The target, cytochrome c: MDRGVIIYEDFCMNCHLVDGEGVENVIPPLALSDFLMKNREESLKVVKFGQSGKIVVNGKTYNGTMTAMGLTGQEIADVMNYITNSFGNSNAIKFTEQEVLKIEK

The starting binder, an antibody Fv: VH: EVQLVESGAEVKKPGSSVKVSCKASGYTFTSYFIHWVRQAPGQGLEWMGGIYPKKDYTYYAQKFQGRVTITADESTSTAYMELSSLRSEDTAVYYCARLILGYNPPLDVWGQGTTVTVSS VL: QSALTQPASVSGSLGQSVTISCTGTSSDRRGRQFLSWYQQHPGKAPNLMIYETNRPSGVSNRFSGSKSGNTASLTISGLQAEDEADYYCSSIGIRLSIVFGGGTKLTVL

Predicted starting complex, target first:
Amino acid sequence: MDRGVIIYEDFCMNCHLVDGEGVENVIPPLALSDFLMKNREESLKVVKFGQSGKIVVNGKTYNGTMTAMGLTGQEIADVMNYITNSFGNSNAIKFTEQEVLKIEK
Amino acid sequence: EVQLVESGAEVKKPGSSVKVSCKASGYTFTSYFIHWVRQAPGQGLEWMGGIYPKKDYTYYAQKFQGRVTITADESTSTAYMELSSLRSEDTAVYYCARLILGYNPPLDVWGQGTTVTVSS
Amino acid sequence: QSALTQPASVSGSLGQSVTISCTGTSSDRRGRQFLSWYQQHPGKAPNLMIYETNRPSGVSNRFSGSKSGNTASLTISGLQAEDEADYYCSSIGIRLSIVFGGGTKLTVL
């Protein structure tokens, strides 16, 4: 949790902002995000490997590029635990480093 | 056409404050960040801070923390940078610039610059 | 923490090509991923030339950007007199902080 906040502030908040709201029509929200909360494995792939092309979040289409940030498996687990339990999100299933390391492109 | 127009040059005494304005036009003001960058005579570019024109999102360089206040007025599409406790080394041109959204901090539109001279 | 290193000056003759380098440290994950380039003529505001490897509308195709590892490069082909200016690289830091290189003065001979 405390580690996840630090990682969010350092690598994610620049685009997704303090409250995870993103930027309308440009950067998808993390707050109450159907993509984030319903697509566990795909969300891990986005953070680990980046994302480009069209993605649908809360019924809206986004077509930008999120470059992989070079986070370690533990850092990805920590930030995912933070964002899936912040901004109005609630997730009872903790992310682990081992889960992140198993994710392949 | 996207434009950022800054307020006019200022001459200030040490210990005082300056507030530079940056009026935006040609785009949706609240949807983009405004950053402040200064340049002392003969020196390089130095980032001071930025704002997303929602009240909760203001970012400051460590060097200026405690002396700089960045604000925005959505009703007039204007950002402000206030620097307090001025010293002679604060003599510089102060630019505002708009951030293109994404990972790269491409400052695509710049104000014309505001010269602030701090003299005893 | 993050630093971007540029040569202080470069020069080239009219019609030739020059390359300006910009290097972050290997431990600076932010520097190796996000770089942009600005041109600044004396007395003028900086002007965005390249972000990542993309060229904004209105910027001559003589300007190109590339990166390899922690080093980004700005290449200017077909040098013209008006290319004489200061050039800055920039990257994104923590919490939308912005890091600028020290600047490179390009002289056209």

The site combines an acidic helical surface (target Glu9, Asp10, Glu75), the polar target Asn14 and hydrophobic loop residues (target Leu17, Val18, Val23). The light chain initially meets mainly the helices, and the heavy chain the loops. Numbering runs sequentially along each chain.

Each step makes replacements in the template, the best design so far, and is judged against it. All structures and binding effects here come from computation, not measurement.

Would light-chain Arg29Asn hurt the binder's grip on the target?

Result: No, predicted binding holds about steady, and the template stays. In CDR-L1, Arg29 lies against target Phe11 and Gly70 and forms a salt bridge with target Glu75, whereas asparagine makes no lasting contact. Light-chain Arg30 takes over the bridge, which may offset the loss.

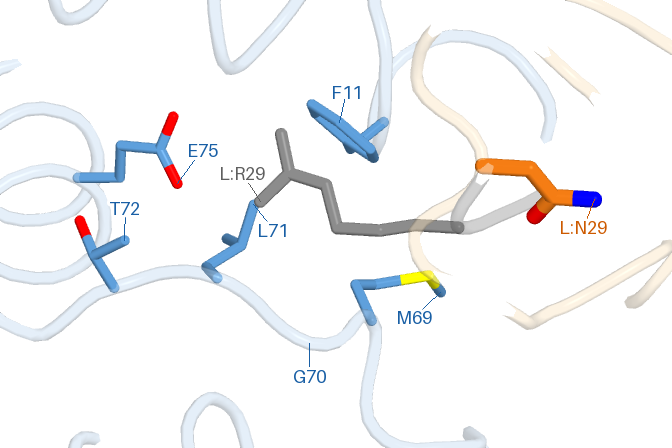
Light-chain Arg29Asn, with the old side chain gray, the new one orange and target residues, including Phe11, Gly70 and Glu75, blue. Throughout, dashed lines are the polar contacts of just the one model drawn; some don't hold up in repeat predictions, and the text doesn't count them.

What is your call on heavy-chain Tyr52Phe + light-chain Gln33Asn: keep, cut, or indifferent?

Result: Cut; predicted binding worsens. Tyr52 in CDR-H2 rests on target Leu17, while Gln33 in CDR-L1 has no stable partner. The variant cannot be placed reliably, so its contacts offer no explanation.

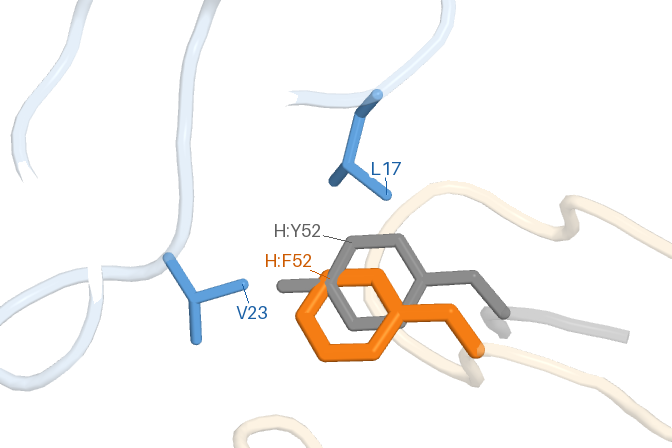
Heavy-chain Tyr52Phe beside target Leu17 and Val23.

How does predicted affinity change with heavy-chain Gly102Leu + light-chain Arg29Trp?

Result: Predicted affinity falls, and the binding mode becomes uncertain. Gly102 in CDR-H3 grazes target Cys15 and Ile27, where leucine may not fit. Tryptophan also removes the charge that paired with target Glu75 and adds bulk, so either replacement could be responsible.

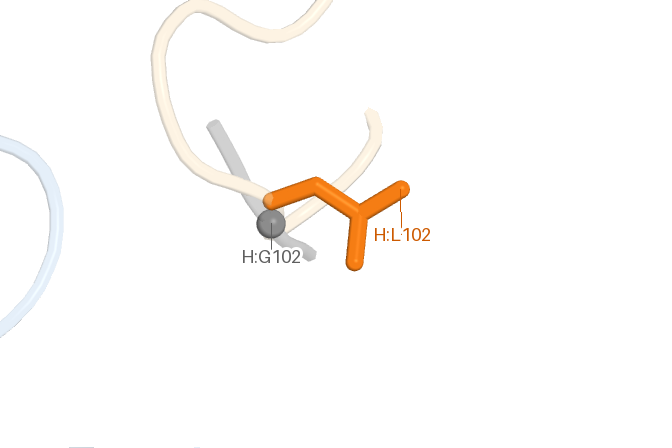
Heavy-chain Gly102Leu, with no target residue near enough to draw.

Would heavy-chain Ser31Asp + light-chain Gln33Asn + light-chain Arg95Phe loosen the binder's hold?

Result: Yes, predicted binding weakens greatly, with no dependable model of the complex. Of the original residues, only Arg95 in CDR-L3 steadily engages the target, pairing with its Glu9 and lying along its Met13. Losing that charge is a plausible cause, though this step does not isolate it.

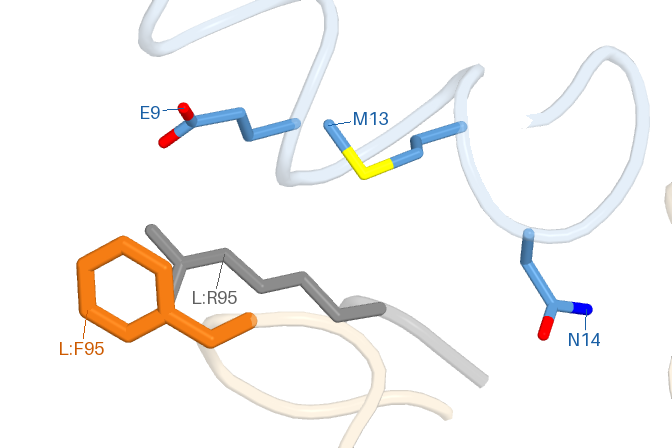
Light-chain Arg95Phe near target Glu9, Met13 and Asn14.

Keep, cut, or indifferent: heavy-chain Tyr57Arg + light-chain Gln33Asn + light-chain Ile94Ser?

Result: Indifferent; predicted binding is about flat, so the template stands. Arg57 in CDR-H2 still meets target Val18, Ser94 in CDR-L3 still meets target Asp10, and Asn33 remains unengaged. Light-chain Gly93 and Leu96 lose their backbone hydrogen bonds to target Asn14, perhaps balanced by Leu96 now reaching target Met13.

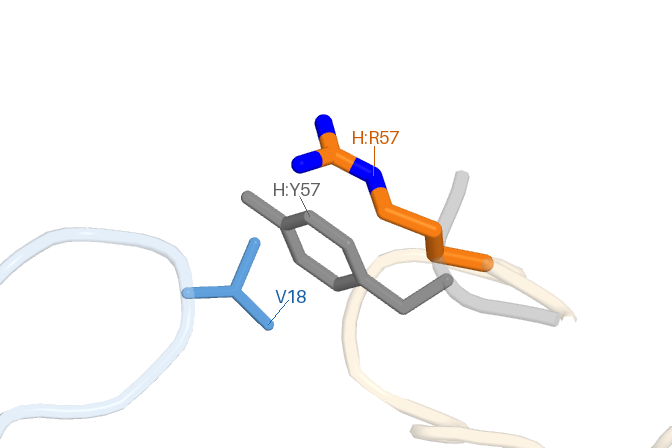
Heavy-chain Tyr57Arg at target Val18, with the old binder overlaid on the new pose.

What happens to predicted affinity with light-chain Gln33Arg + Ile94Ser + Leu96Phe?

Result: Predicted affinity rises, and this becomes the template. Serine adds a hydrogen bond to target Asp10 that the isoleucine side chain cannot make. Phe96 in CDR-L3 retains leucine's contact and backbone hydrogen bond with target Asn14 and extends to target Met13 and Leu17, while Arg33 finds no steady partner. The ring's wider hydrophobic coverage probably helps, but the gain belongs to the set.

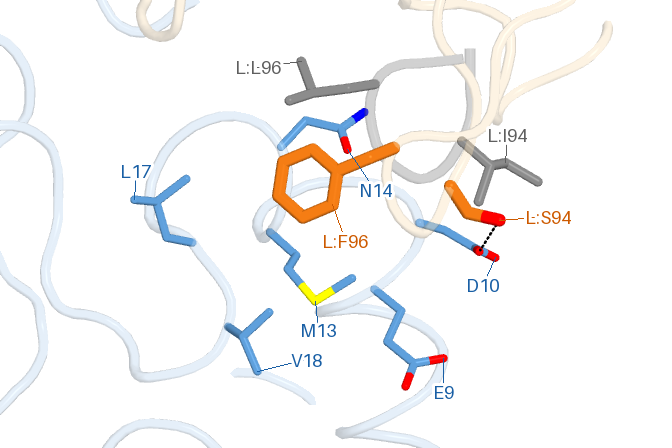
Light-chain Leu96Phe + Ile94Ser among target Asp10, Met13, Asn14 and Leu17.

Would light-chain Arg95His + Phe96Asn hurt the binder's grip?

Result: Yes, binding is expected to weaken. His95 makes a backbone hydrogen bond to target Asp10 but gives up the salt bridge to target Glu9. The small, polar Asn96 only skims target Met13 and Asn14, which the ring covered. Heavy-chain Tyr103 also releases target Val26.

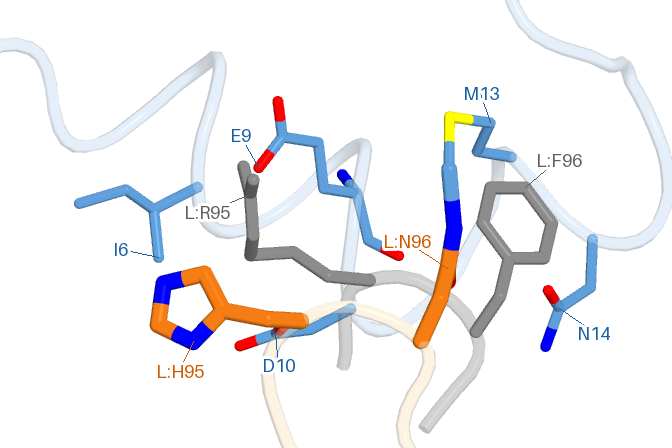
Light-chain Arg95His + Phe96Asn near target Glu9, Asp10, Met13 and Asn14, with the old binder overlaid on the new pose.

What is your call on heavy-chain Tyr103Phe + light-chain Arg30Thr + light-chain Arg95Asn?

Result: Cut; computed binding worsens and the binder shifts. Tyr103 in CDR-H3 hydrogen-bonds to the backbone of target Val26 and nestles against target Val26, Ile27, Gly64 and Thr65. Phenylalanine, lacking the hydroxyl, loses that bond and settles on target Thr65 and Thr67. Thr30 abandons target Asp10 and Phe11, and Asn95 loses the bridge to target Glu9, so several losses may contribute.

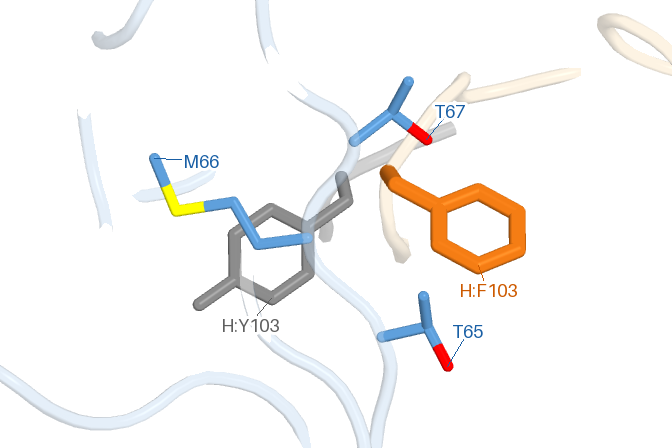
Heavy-chain Tyr103Phe near target Thr65, Met66 and Thr67, with the old binder overlaid on the new pose.

How does predicted affinity respond to light-chain Arg95Phe + Phe96Leu?

Result: Predicted affinity falls sharply, leaving no trustworthy placement. The charge facing target Glu9 disappears, as does the ring spanning target Met13, Asn14 and Leu17. Leucine served at light-chain 96 in the starting design, so suspicion falls mainly on Arg95Phe.

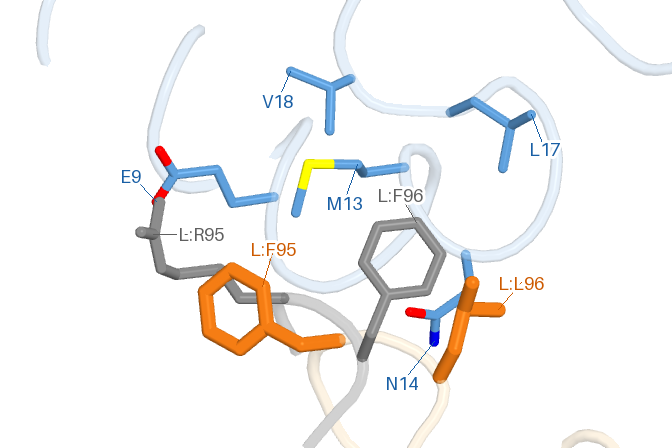
Light-chain Arg95Phe + Phe96Leu beside target Glu9, Met13, Asn14 and Leu17.

Would heavy-chain Tyr103Glu + light-chain Arg30Gly + light-chain Ser94Gln weaken the binder's hold?

Result: Yes, modelled binding is far weaker, and no clear binding mode emerges. Glutamate puts a charge where a ring lay on hydrophobic target Val26 and Ile27. The light-chain replacements alter two partners of target Asp10, so both chains may lose their footing.

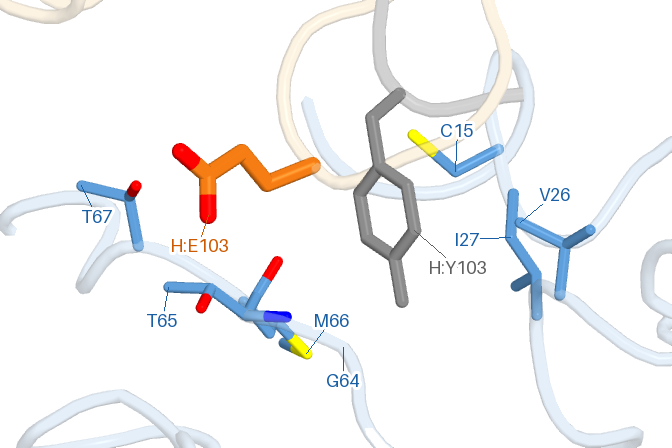
Heavy-chain Tyr103Glu near target Val26, Ile27, Gly64 and Thr65.

Keep, cut, or indifferent: heavy-chain Leu101Val + light-chain Phe96Ala?

Result: Cut; predicted binding worsens. In CDR-H3, the shorter valine keeps target Val23 but trades target Leu17 for Cys15. Ala96 retains only the backbone hydrogen bond to target Asn14. The binder shifts and heavy-chain Tyr103 leaves target Val26 and Ile27, suggesting that the smaller side chains underfill the interface.

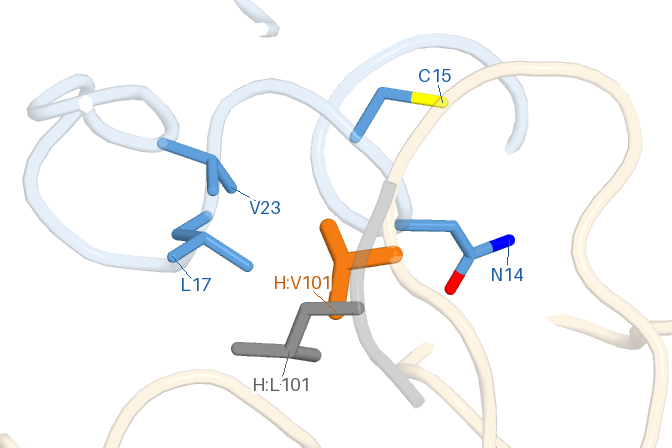
Heavy-chain Leu101Val among target Cys15, Leu17 and Val23.

What change in predicted affinity follows heavy-chain Tyr52Arg + light-chain Arg30Ile?

Result: Predicted affinity falls. Arg52 gains a salt bridge to target Glu21, where tyrosine only brushed target Leu17. However, Ile30 loses arginine's contacts with target Asp10 and Phe11, and light-chain Ser94 loses its hydrogen bond to that aspartate. These losses apparently outweigh the new bridge.

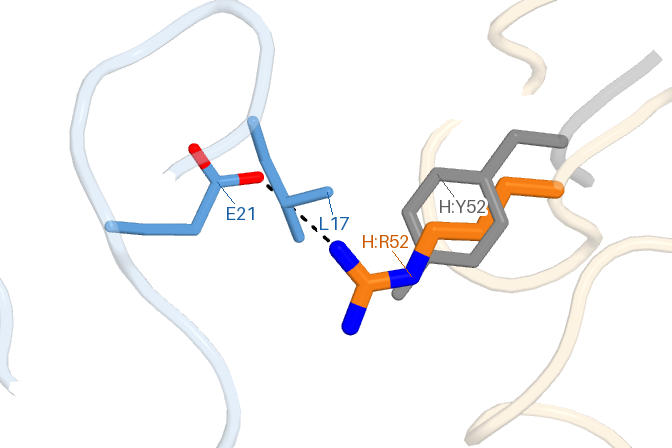
Heavy-chain Tyr52Arg beside target Leu17 and Glu21.

Would heavy-chain Tyr59Arg + Leu101Phe + Tyr103Trp hurt the binder's grip?

Result: Yes, predicted binding weakens. Arg59 in CDR-H2 turns a marginal contact into a salt bridge with target Glu9, but Phe101 exchanges target Leu17 for Ile27, and Trp103 leaves target Val26 for Thr67 and Met69. The binder shifts, perhaps to accommodate the larger rings, and light-chain hydrogen bonds to target Asp10 and Asn14 are lost.

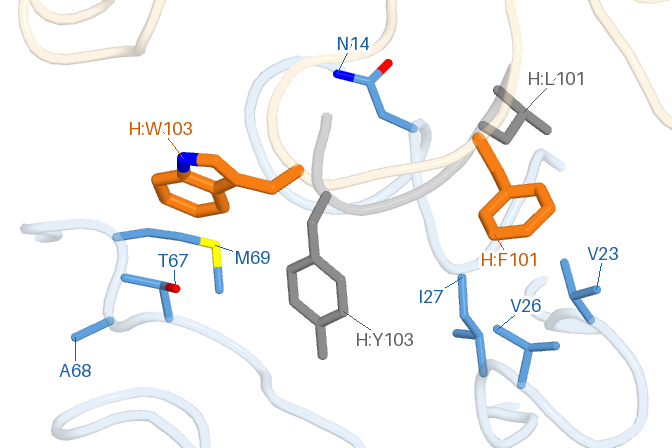
Heavy-chain Leu101Phe + Tyr103Trp near target Val23, Ile27, Thr67 and Met69, with the old binder overlaid on the new pose.

What is your call on heavy-chain Tyr57Val + heavy-chain Gly102Met + light-chain Arg32Lys?

Result: Cut; computed binding is much worse, with no reliable bound structure. In the template, Tyr57 touches target Val18, and Arg32 in CDR-L1 touches target Met69. Gly102 lies close to target Asn14, Cys15, Val23, Val26 and Ile27, so methionine may crowd that space, consistent with the leucine step.

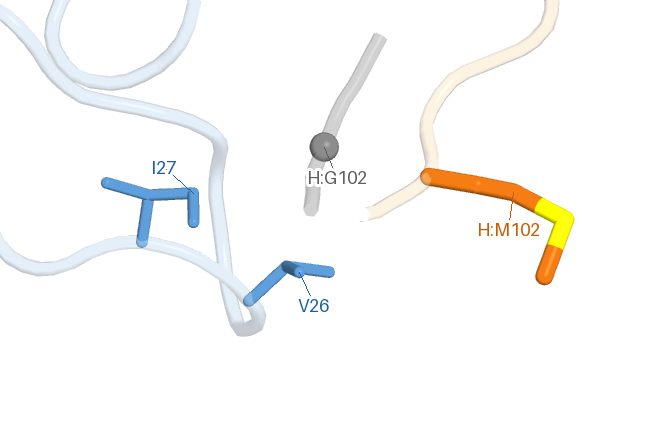
Heavy-chain Gly102Met near target Val26 and Ile27, with the variant overlaid on the template's pose.

How does predicted affinity change with heavy-chain Tyr57Glu + light-chain Arg32Leu?

Result: Predicted affinity rises, and both replacements enter the template. Their own contacts do not explain it: Glu57 stays on target Val18 but sits near the like-charged target Asp19, and Leu32 loses target Met69. The benefit may be indirect, as heavy-chain Lys55 gains a salt bridge to target Glu21 and light-chain Phe34 meets target Asn14, although light-chain Phe96 loses its backbone hydrogen bond there.

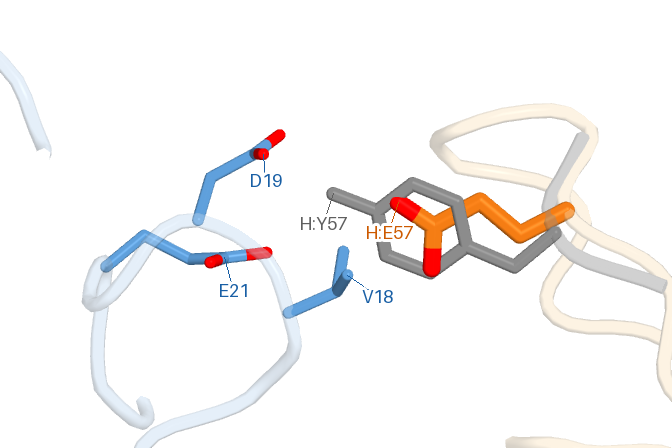
Heavy-chain Tyr57Glu beside target Val18, Asp19 and Glu21.

Would heavy-chain Lys55His loosen the binder's hold?

Result: Yes, binding is predicted to weaken. Lys55 in CDR-H2 forms salt bridges with target Asp19 and Glu21, whereas the shorter, mostly neutral histidine offers only a hydrogen bond to the latter. This lone replacement suggests that the acidic loop prefers a positive partner.

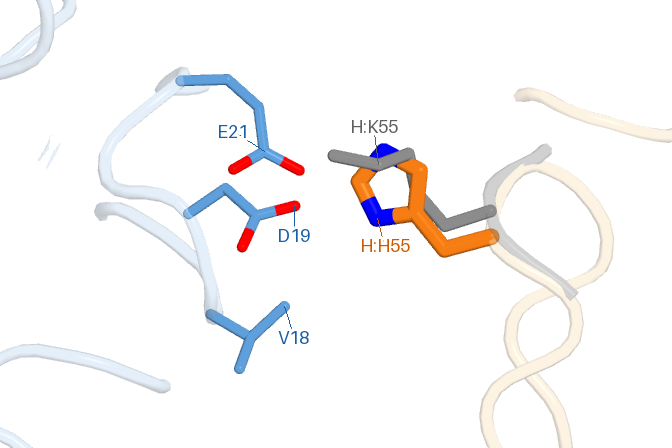
Heavy-chain Lys55His facing target Val18, Asp19 and Glu21.

Keep, cut, or indifferent: heavy-chain Lys55Pro + Glu57Ile + Tyr103Ile?

Result: Cut; predicted binding drops steeply, and the binder's position is unresolved. Isoleucine at 57 removes the like charge near target Asp19, but proline cannot form lysine's salt bridges and may distort CDR-H2. Ile103 also lacks the ring and hydroxyl that seem to suit target Val26.

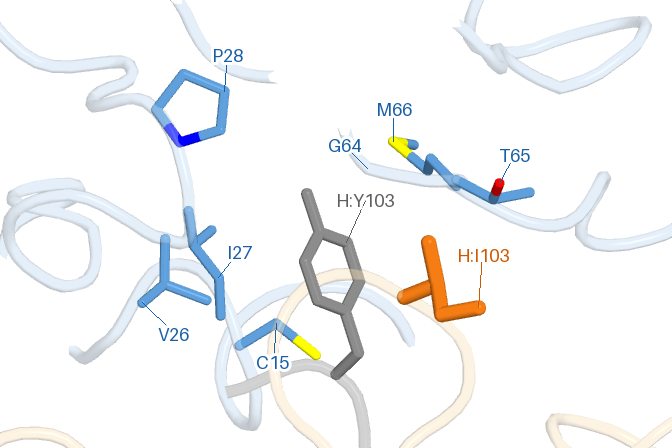
Heavy-chain Tyr103Ile near target Val26, Ile27, Gly64 and Thr65.

What happens to predicted affinity with heavy-chain Pro105Gln?

Result: Predicted affinity rises, and the replacement is kept. Proline in CDR-H3 makes no lasting contact, whereas glutamine rests against target Asn14 and hydrogen-bonds to its backbone. The longer reach and polar amide probably account for the gain.

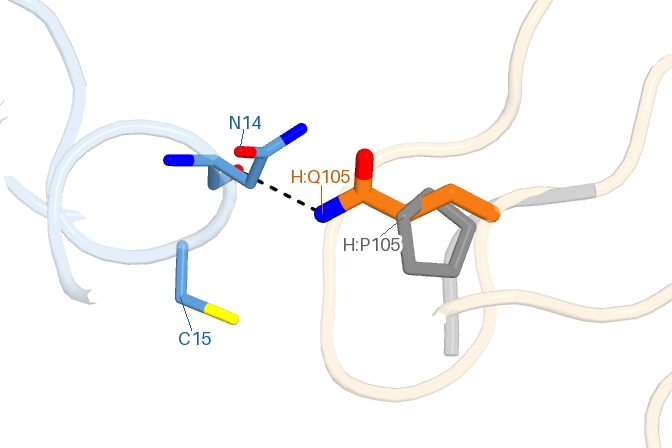
Heavy-chain Pro105Gln beside target Asn14 and Cys15.

The best design overall is: VH: EVQLVESGAEVKKPGSSVKVSCKASGYTFTSYFIHWVRQAPGQGLEWMGGIYPKKDETYYAQKFQGRVTITADESTSTAYMELSSLRSEDTAVYYCARLILGYNQPLDVWGQGTTVTVSS VL: QSALTQPASVSGSLGQSVTISCTGTSSDRRGLRFLSWYQQHPGKAPNLMIYETNRPSGVSNRFSGSKSGNTASLTISGLQAEDEADYYCSSIGSRFSIVFGGGTKLTVL

It carries heavy-chain Tyr57Glu + Pro105Gln and light-chain Arg32Leu + Gln33Arg + Ile94Ser + Leu96Phe. Its predicted binding is far better than the starting design's, and its interface is modelled with confidence.

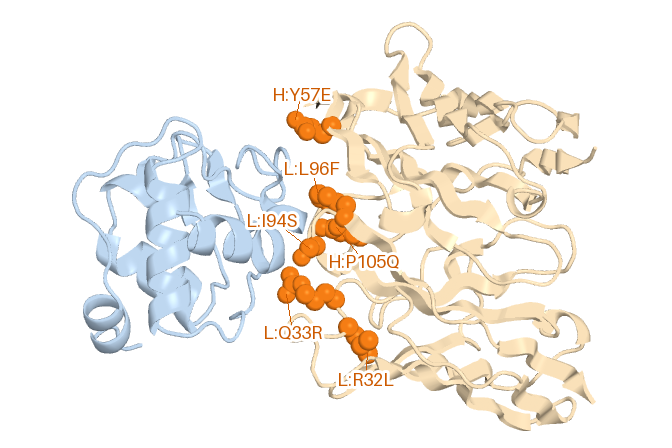
The final complex, with the target pale blue, the binder pale orange and side chains that differ from the start as orange spheres.

Against this target, the predictions favor positive side chains facing the acids: light-chain Arg95 at target Glu9, light-chain Arg30 at target Asp10, and heavy-chain Lys55 at target Asp19. Light-chain Arg29 pairs with target Glu75 but appears replaceable.

For the hydrophobic surface, they favor an aromatic light-chain Phe96 and a medium-sized heavy-chain Leu101 around target Leu17, with heavy-chain Tyr103 supplying both a ring and a hydrogen bond at target Val26. Polar side chains complete the fit, with light-chain Ser94 bonding to target Asp10 and heavy-chain Gln105 to the backbone of target Asn14.

The predictions disfavor losing the charge at heavy-chain 55 or light-chain 30 and 95, shrinking light-chain Phe96, resizing heavy-chain Leu101, adding bulk at heavy-chain Gly102 and replacing heavy-chain Tyr103. Only the warning about heavy-chain 55 rests on an isolated replacement; the others are inferred from combinations.